Target, the bleomycin resistance protein from Alphaproteobacteria: MASPVRLNAFAAVFTVADVAASLGFYLGRLGFREHFRLGDPPSYAIVERDAVSLHLMPASEAPESRGRSSIYVFVADVDRLHCELQALGCPIEVPPTDFFYGMREMSVRDPDGNRITFGQEASS

Starting binder, a 125-residue nanobody (VHH): QVQLVESGGGVVQTGDSLMLSCTVSGHLSGDYLIGWFRQTPRKQREFVAAIRDLVGYLIYGNSVKGRFTVSRDNAKNMVYLRMNSLKPEDTAVYFCAVVYHIYDSGDPNAFKFYWGQGTQVTVSS

The site combines a face of strands with neighboring loops. The binder's CDR2 lies against target strand residues including Tyr72, Phe74 and Glu121, while CDR3 reaches target Glu93, Val94, Phe99 and Arg115. Phe100 and Tyr101, on a target loop, meet binder Leu33, Phe37, Phe47 and CDR3. Numbering is sequential along each chain, not by an antibody scheme.

All structures and binding effects here are predicted, not measured. Each variant is built on and compared with the parent, the best design up to that point. Substitutions are always in the binder.

The first variant carries p.Arg52Met and p.Tyr57Phe in CDR2. Arg52 lies against target Tyr72 and forms a salt bridge with Glu105; Tyr57 contacts target Phe74 and Met103 and hydrogen-bonds to Glu121. In terms of binding the target, the pair presumably makes the binder inferior to the parent. The variant cannot be placed reliably. Neither new side chain can keep the old polar link, and either loss could matter.

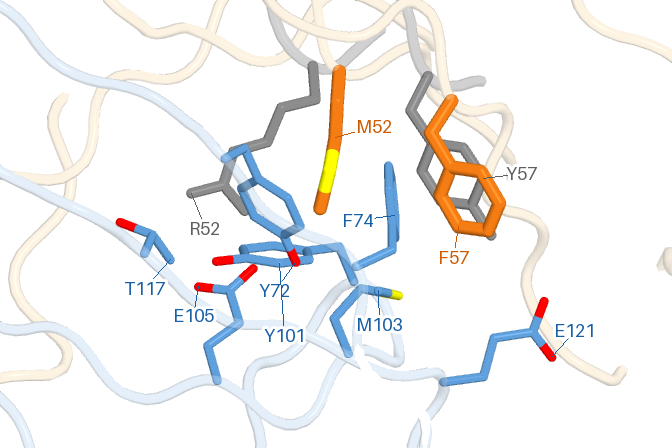
p.Arg52Met and p.Tyr57Phe, with old side chains gray, new ones orange, and target residues including Tyr72, Phe74, Glu105 and Glu121 blue. Dashes in these pictures mark polar contacts in a single prediction; the description keeps to bonds found in a majority of the models.

Next, p.Leu54Glu accompanies p.Tyr57Thr. Leu54, in CDR2, rests on target Ser70 and Ile71, and Tyr57 spans target Phe74, Met103 and Glu121. The resulting complex is likely looser than the parent's. Its geometry is uncertain, but glutamate brings charge to a packing position, and threonine is probably too short to reach target Glu121.

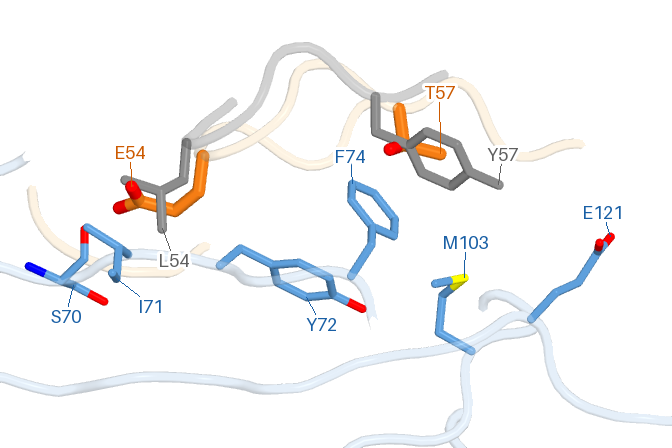
p.Tyr57Thr and p.Leu54Glu with target Ser70, Ile71, Phe74 and Glu121.

Another variant pairs p.Arg52Leu with p.Ser105Pro. Arg52 engages target Tyr72 and Glu105, while Ser105 in CDR3 has no stable contact. The combination is predicted to be favorable for binding, and this variant becomes the parent. Leu52 keeps the contact with target Tyr72 without the salt bridge, and Pro105 meets target Glu93. Binder Asp31 gains a hydrogen bond to target Ser70, binder Tyr103 reaches target Ser107, and binder Asn109 reaches target Phe99. Leucine may suit the aromatic surface and proline may stiffen CDR3; their contributions cannot be separated.

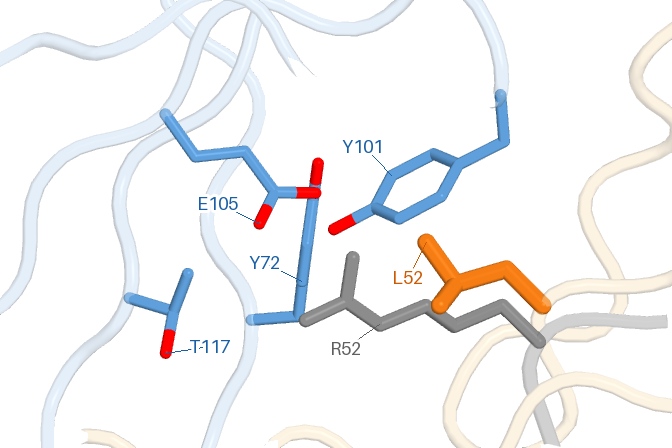
p.Arg52Leu with target Tyr72, Tyr101, Glu105 and Thr117.

The substitutions p.Val55Ile and p.His101Arg alter CDR2 and CDR3, where Val55 sits on target Tyr72 and Phe74 and His101 on target Phe99. For binding, they presumably leave the design far inferior to the parent. No dependable model of the complex emerges. Both side chains grow longer, so crowding is plausible, and arginine also brings a charge toward an aromatic patch.

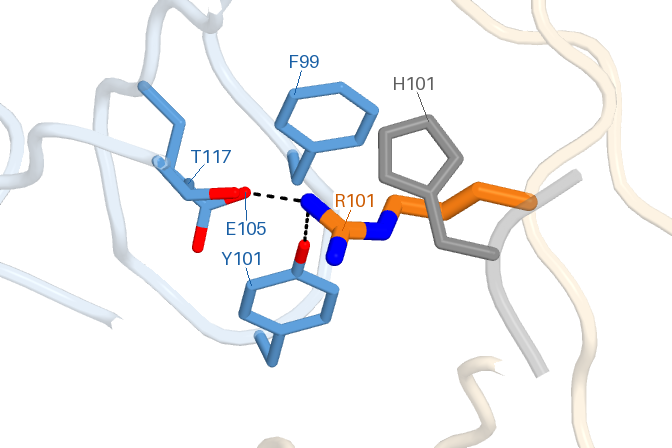
p.His101Arg with target Phe99, Tyr101, Glu105 and Thr117.

Two tyrosines change in p.Tyr57Asn and p.Tyr103Gln. Tyr57 contacts target Phe74, Met103 and Glu121; Tyr103, in CDR3, covers target Glu93, Val94, Ser107 and Arg115. This complex is likely much looser than the parent's, and its arrangement is unresolved. Amides can hydrogen-bond, but they probably cannot replace the broad packing surface of the rings.

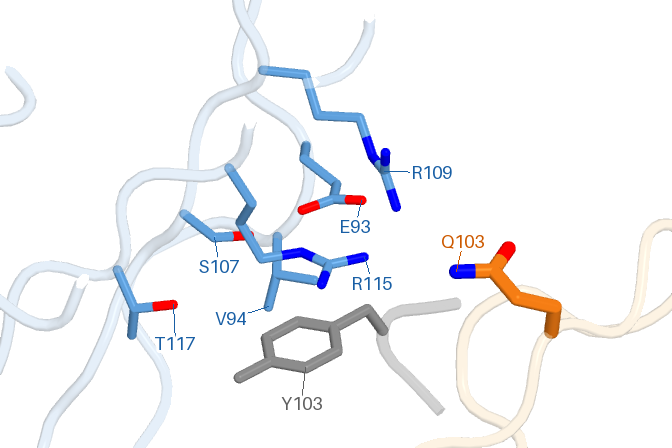
p.Tyr103Gln, laid onto the parent's pose, with target Glu93, Val94, Ser107 and Arg115.

In CDR3, p.Tyr103Phe is combined with p.Gly106Asp. Tyr103 lies across target Glu93, Val94, Ser107 and Arg115, whereas Gly106 has no lasting contact. The pair is expected to favor binding and is carried forward. Phe103 keeps the same partners, suggesting that the hydroxyl is dispensable, and Asp106 also makes no lasting contact. The contacts do not explain the gain, which could come from either substitution.

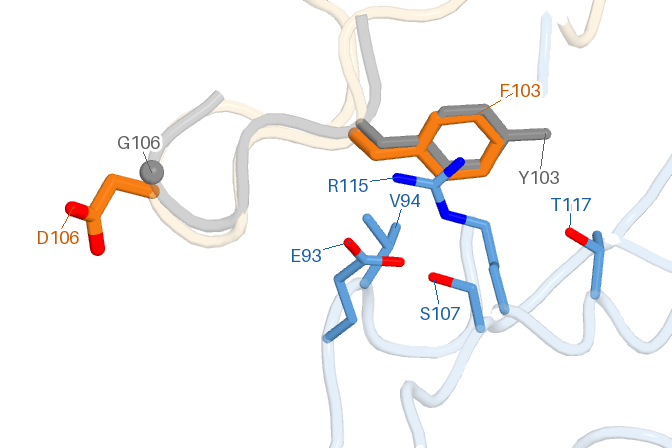
p.Tyr103Phe and p.Gly106Asp with target Glu93, Val94, Ser107 and Arg115.

The following variant has p.Leu54Val and p.Phe113Val. In the parent, Leu54 touches target Ile71 and Tyr72, and CDR3's Phe113 touches target Phe100. As a binder, this design is presumably far inferior to the parent. Its position on the target is uncertain. Valine is hydrophobic but smaller than either original residue, so it may leave gaps at one or both places.

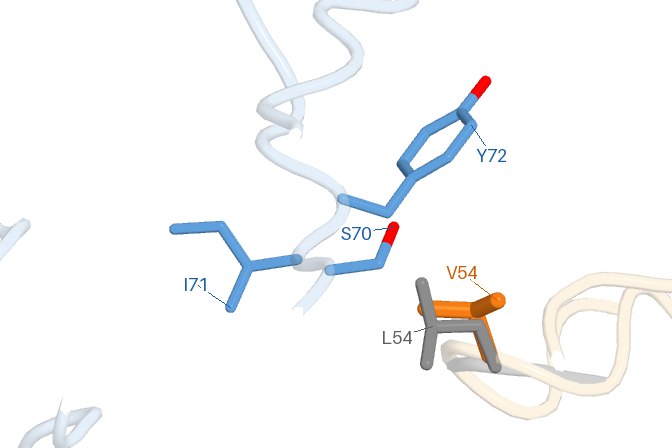
p.Leu54Val, laid onto the parent's pose, with target Ser70, Ile71 and Tyr72.

The reversion p.Leu52Arg comes with p.Ala110Gly. Leu52 rests on target Tyr72, and Ala110 in CDR3 has no regular partner. The complex is likely looser than with the parent. Arg52 keeps the Tyr72 contact and restores the salt bridge to target Glu105; Gly110 gains no partner. Binder Leu33 picks up target Phe100 and binder His101 picks up target Val94, but binder Asp31 loses its bond to target Ser70 and binder Leu54 loses target Tyr72. Arginine may disturb neighboring packing, or glycine may loosen CDR3. A salt bridge evidently does not guarantee better predicted binding.

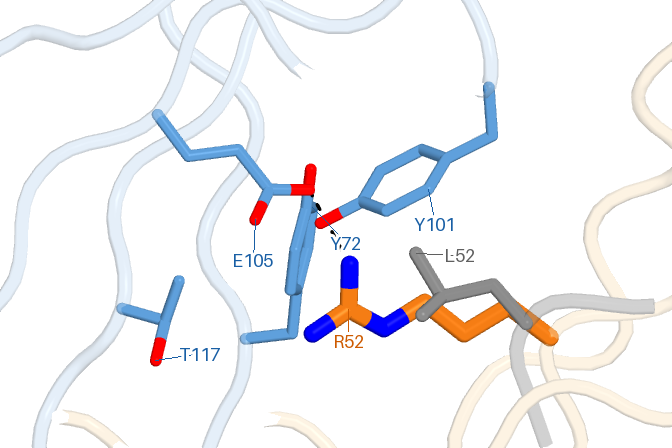
p.Leu52Arg with target Tyr72, Tyr101, Glu105 and Thr117.

With p.His101Tyr and p.Phe111Tyr, two CDR3 rings become tyrosines. His101 contacts target Phe99, and Phe111 nestles against target Phe99, Phe100 and Tyr101. The pair is predicted to be strongly unfavorable for binding, and no reliable placement results. Position 101 may lack room for a larger ring, or the hydroxyl at 111 may be buried without a partner.

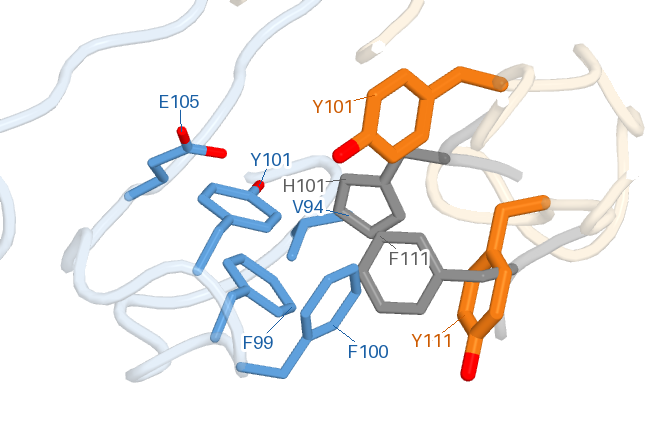
p.His101Tyr and p.Phe111Tyr, laid onto the parent's pose, with target Phe99, Phe100 and Tyr101.

Next come p.Asp31Phe in CDR1 and p.Phe111Pro. Asp31 hydrogen-bonds to target Ser70 and pairs with target Arg115, while Phe111 contacts target Phe99, Phe100 and Tyr101. These substitutions presumably make binding far inferior to the parent's. The modelled complex is too uncertain to show new contacts. Phenylalanine cannot make aspartate's polar links, and proline removes an aromatic ring and may distort the CDR3 backbone.

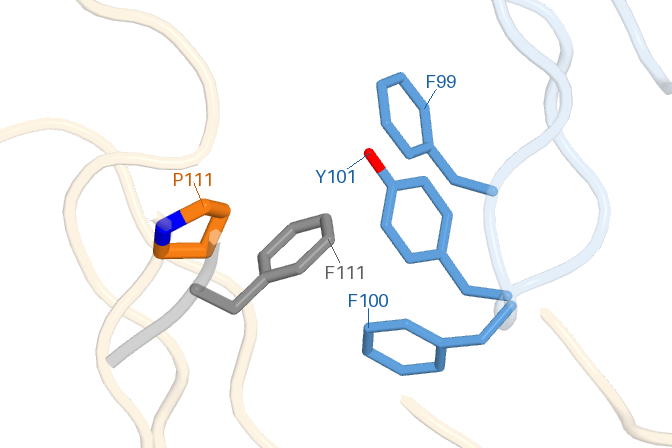
p.Phe111Pro, laid onto the parent's pose, with target Phe99, Phe100 and Tyr101.

A further variant joins p.Val55Ile to p.Phe103Leu. Val55 meets target Tyr72 and Phe74; Phe103 meets target Glu93, Val94, Ser107 and Arg115. The complex is likely much looser than the parent's and has no well-defined geometry. Leucine may lack the flat face this patch needs. However, p.Val55Ile appears in an earlier large predicted loss, so it could equally be responsible.

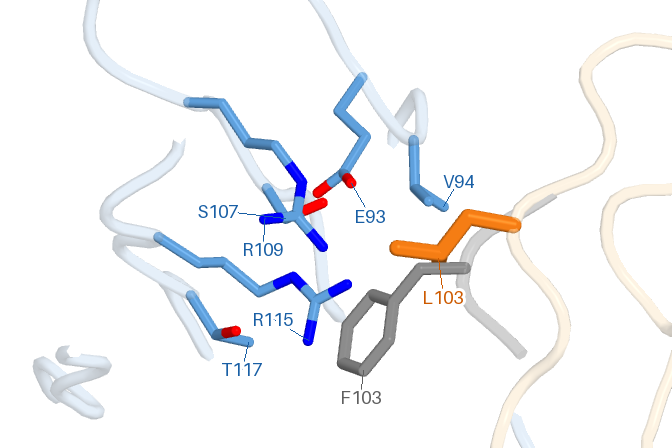
p.Phe103Leu with target Glu93, Val94, Ser107 and Arg115.

The CDR2 substitutions p.Asp53Ser and p.Leu58Pro replace residues with no consistent target contact. Together they are predicted to be favorable for binding, giving a new parent. Neither new residue contacts the target consistently either. Binder Leu33 gains target Phe100, target Met103 passes from binder Tyr57 to Ile59, and binder Asp31 loses its hydrogen bond to target Ser70. The effect is probably indirect, perhaps through the shape or charge of CDR2.

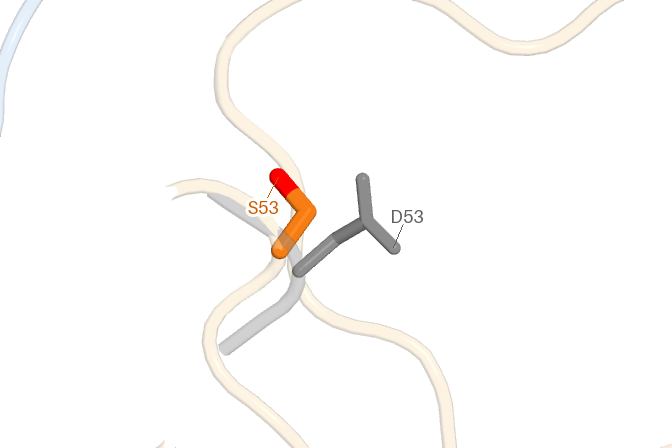
p.Asp53Ser, with no target residue close enough to be drawn.

Also in CDR2 are p.Val55Tyr and p.Ile59Trp. Val55 lies on target Tyr72 and Phe74, and Ile59 on target Tyr101 and Met103. In binding terms, the variant is presumably far inferior to the parent. It cannot be positioned with confidence. Large rings may not fit where compact side chains already meet the target, consistent with the results for isoleucine at 55.

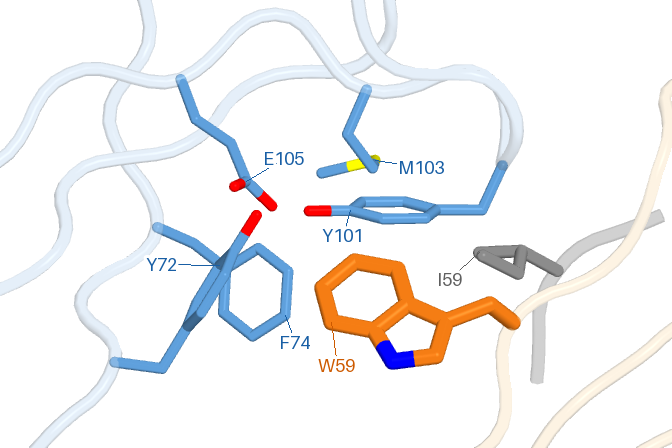
p.Ile59Trp with target Tyr72, Phe74, Tyr101 and Met103.

The adjacent substitutions p.Pro108Trp and p.Asn109Gln fall in CDR3. Pro108 touches target Val94 and Thr97, and Asn109 touches target Phe99. This complex is likely much looser than the parent's. Trp108 keeps target Val94 but trades Thr97 for Pro95, Gln109 stays on target Phe99, and binder Phe103 loses target Ser107. Added bulk or the loss of proline's rigidity may shift the loop.

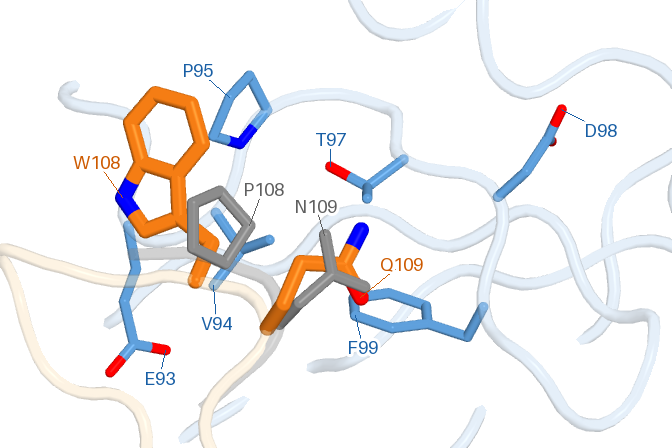
p.Pro108Trp and p.Asn109Gln with target Val94, Pro95, Thr97 and Phe99.

Then p.Leu54Ile is paired with p.Phe113Tyr. Leu54 now covers target Ser70, Ile71 and Tyr72, and Phe113 rests on target Phe100. The combination is expected to be unfavorable for binding. Ile54 keeps leucine's partners, but Tyr113 only grazes target Phe100. Binder Asp31 regains its bond to target Ser70, while binder Ile59 loses target Met103. Weaker packing on Phe100 is a plausible cause, though isoleucine's different branching may contribute.

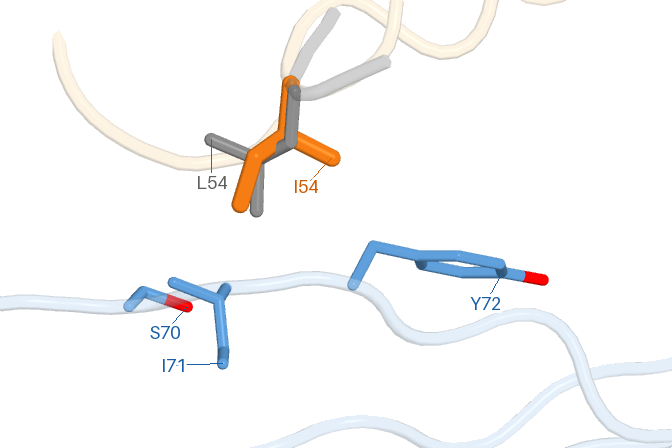
p.Leu54Ile with target Ser70, Ile71 and Tyr72.

Another variant contains p.Leu54Phe and p.Pro105Val. Leu54 contacts target Ser70, Ile71 and Tyr72, while Pro105 just brushes target Glu93. The pair presumably makes the design a far poorer binder than the parent, and its placement is unclear. Phenylalanine may be too bulky against the strand, or valine may release a bend that proline holds in CDR3.

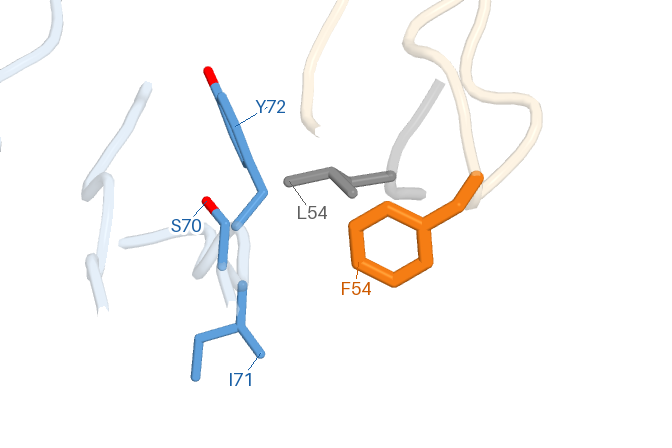
p.Leu54Phe, laid onto the parent's pose, with target Ser70, Ile71 and Tyr72.

In CDR3, p.Asp104Glu accompanies p.Phe111Leu. Asp104 has only a marginal contact with target Val94, whereas Phe111 engages target Phe99, Phe100 and Tyr101. The complex is likely much looser than the parent's, with no trustworthy arrangement. Since tyrosine and proline at 111 also accompany large predicted losses, the target's aromatic cluster probably prefers phenylalanine, though no variant isolates this position.

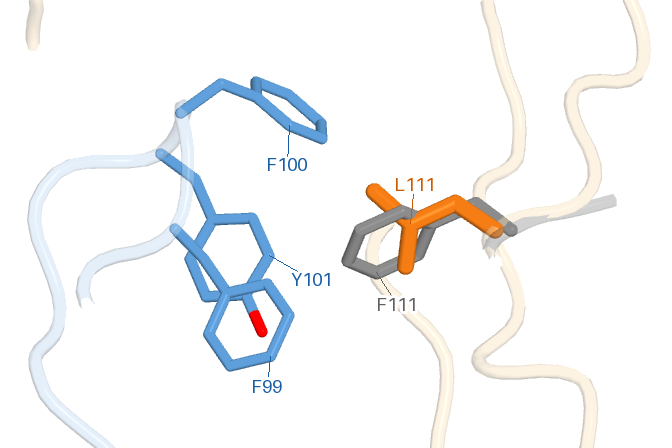
p.Phe111Leu with target Phe99, Phe100 and Tyr101.

The best design overall carries p.Arg52Leu, p.Asp53Ser, p.Leu58Pro, p.Tyr103Phe, p.Ser105Pro and p.Gly106Asp. It is predicted to bind far better than the starting nanobody, and its modelled interface is moderately confident.

Final sequence: QVQLVESGGGVVQTGDSLMLSCTVSGHLSGDYLIGWFRQTPRKQREFVAAILSLVGYPIYGNSVKGRFTVSRDNAKNMVYLRMNSLKPEDTAVYFCAVVYHIFDPDDPNAFKFYWGQGTQVTVSS

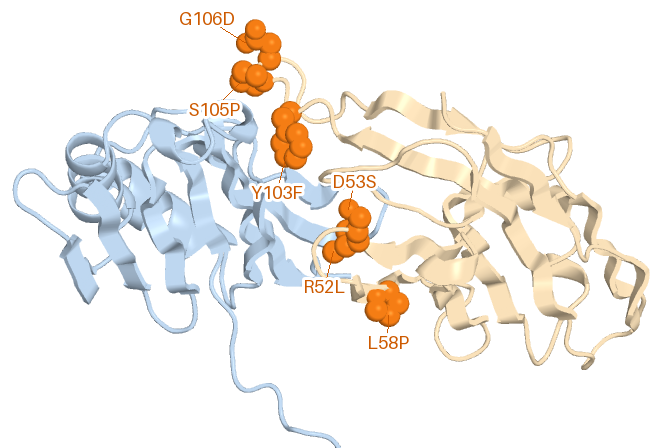
The final complex, with the target pale blue, the binder pale orange, and side chains that differ from the start as orange spheres.

The predictions favor a largely hydrophobic, closely fitted interface, although paired substitutions make each positional preference an inference. Target Phe99, Phe100 and Tyr101 are best served by phenylalanines at binder 111 and 113, supported by binder Leu33, Phe37, Phe47, Val99 and His101. The target patch around Val94 and Arg115 appears to want an aromatic ring at binder 103, with Pro108 nearby. Along the target strands, the favored binder residues are moderately sized aliphatics, Leu52, Leu54, Val55 and Ile59, together with Tyr57, whose hydroxyl can bond to target Glu121.

The predictions argue against enlarging binder 55, 59, 101 or 108, removing the rings at 57, 103, 111 or 113, or adding hydroxyls at 111 or 113. Even similar hydrophobic residues seem poor replacements for Leu54, and the salt bridge to target Glu105 appears dispensable. Every predicted gain includes a change at a loop position with no stable target contact, so such positions are worth exploring while the main packing side chains stay in place.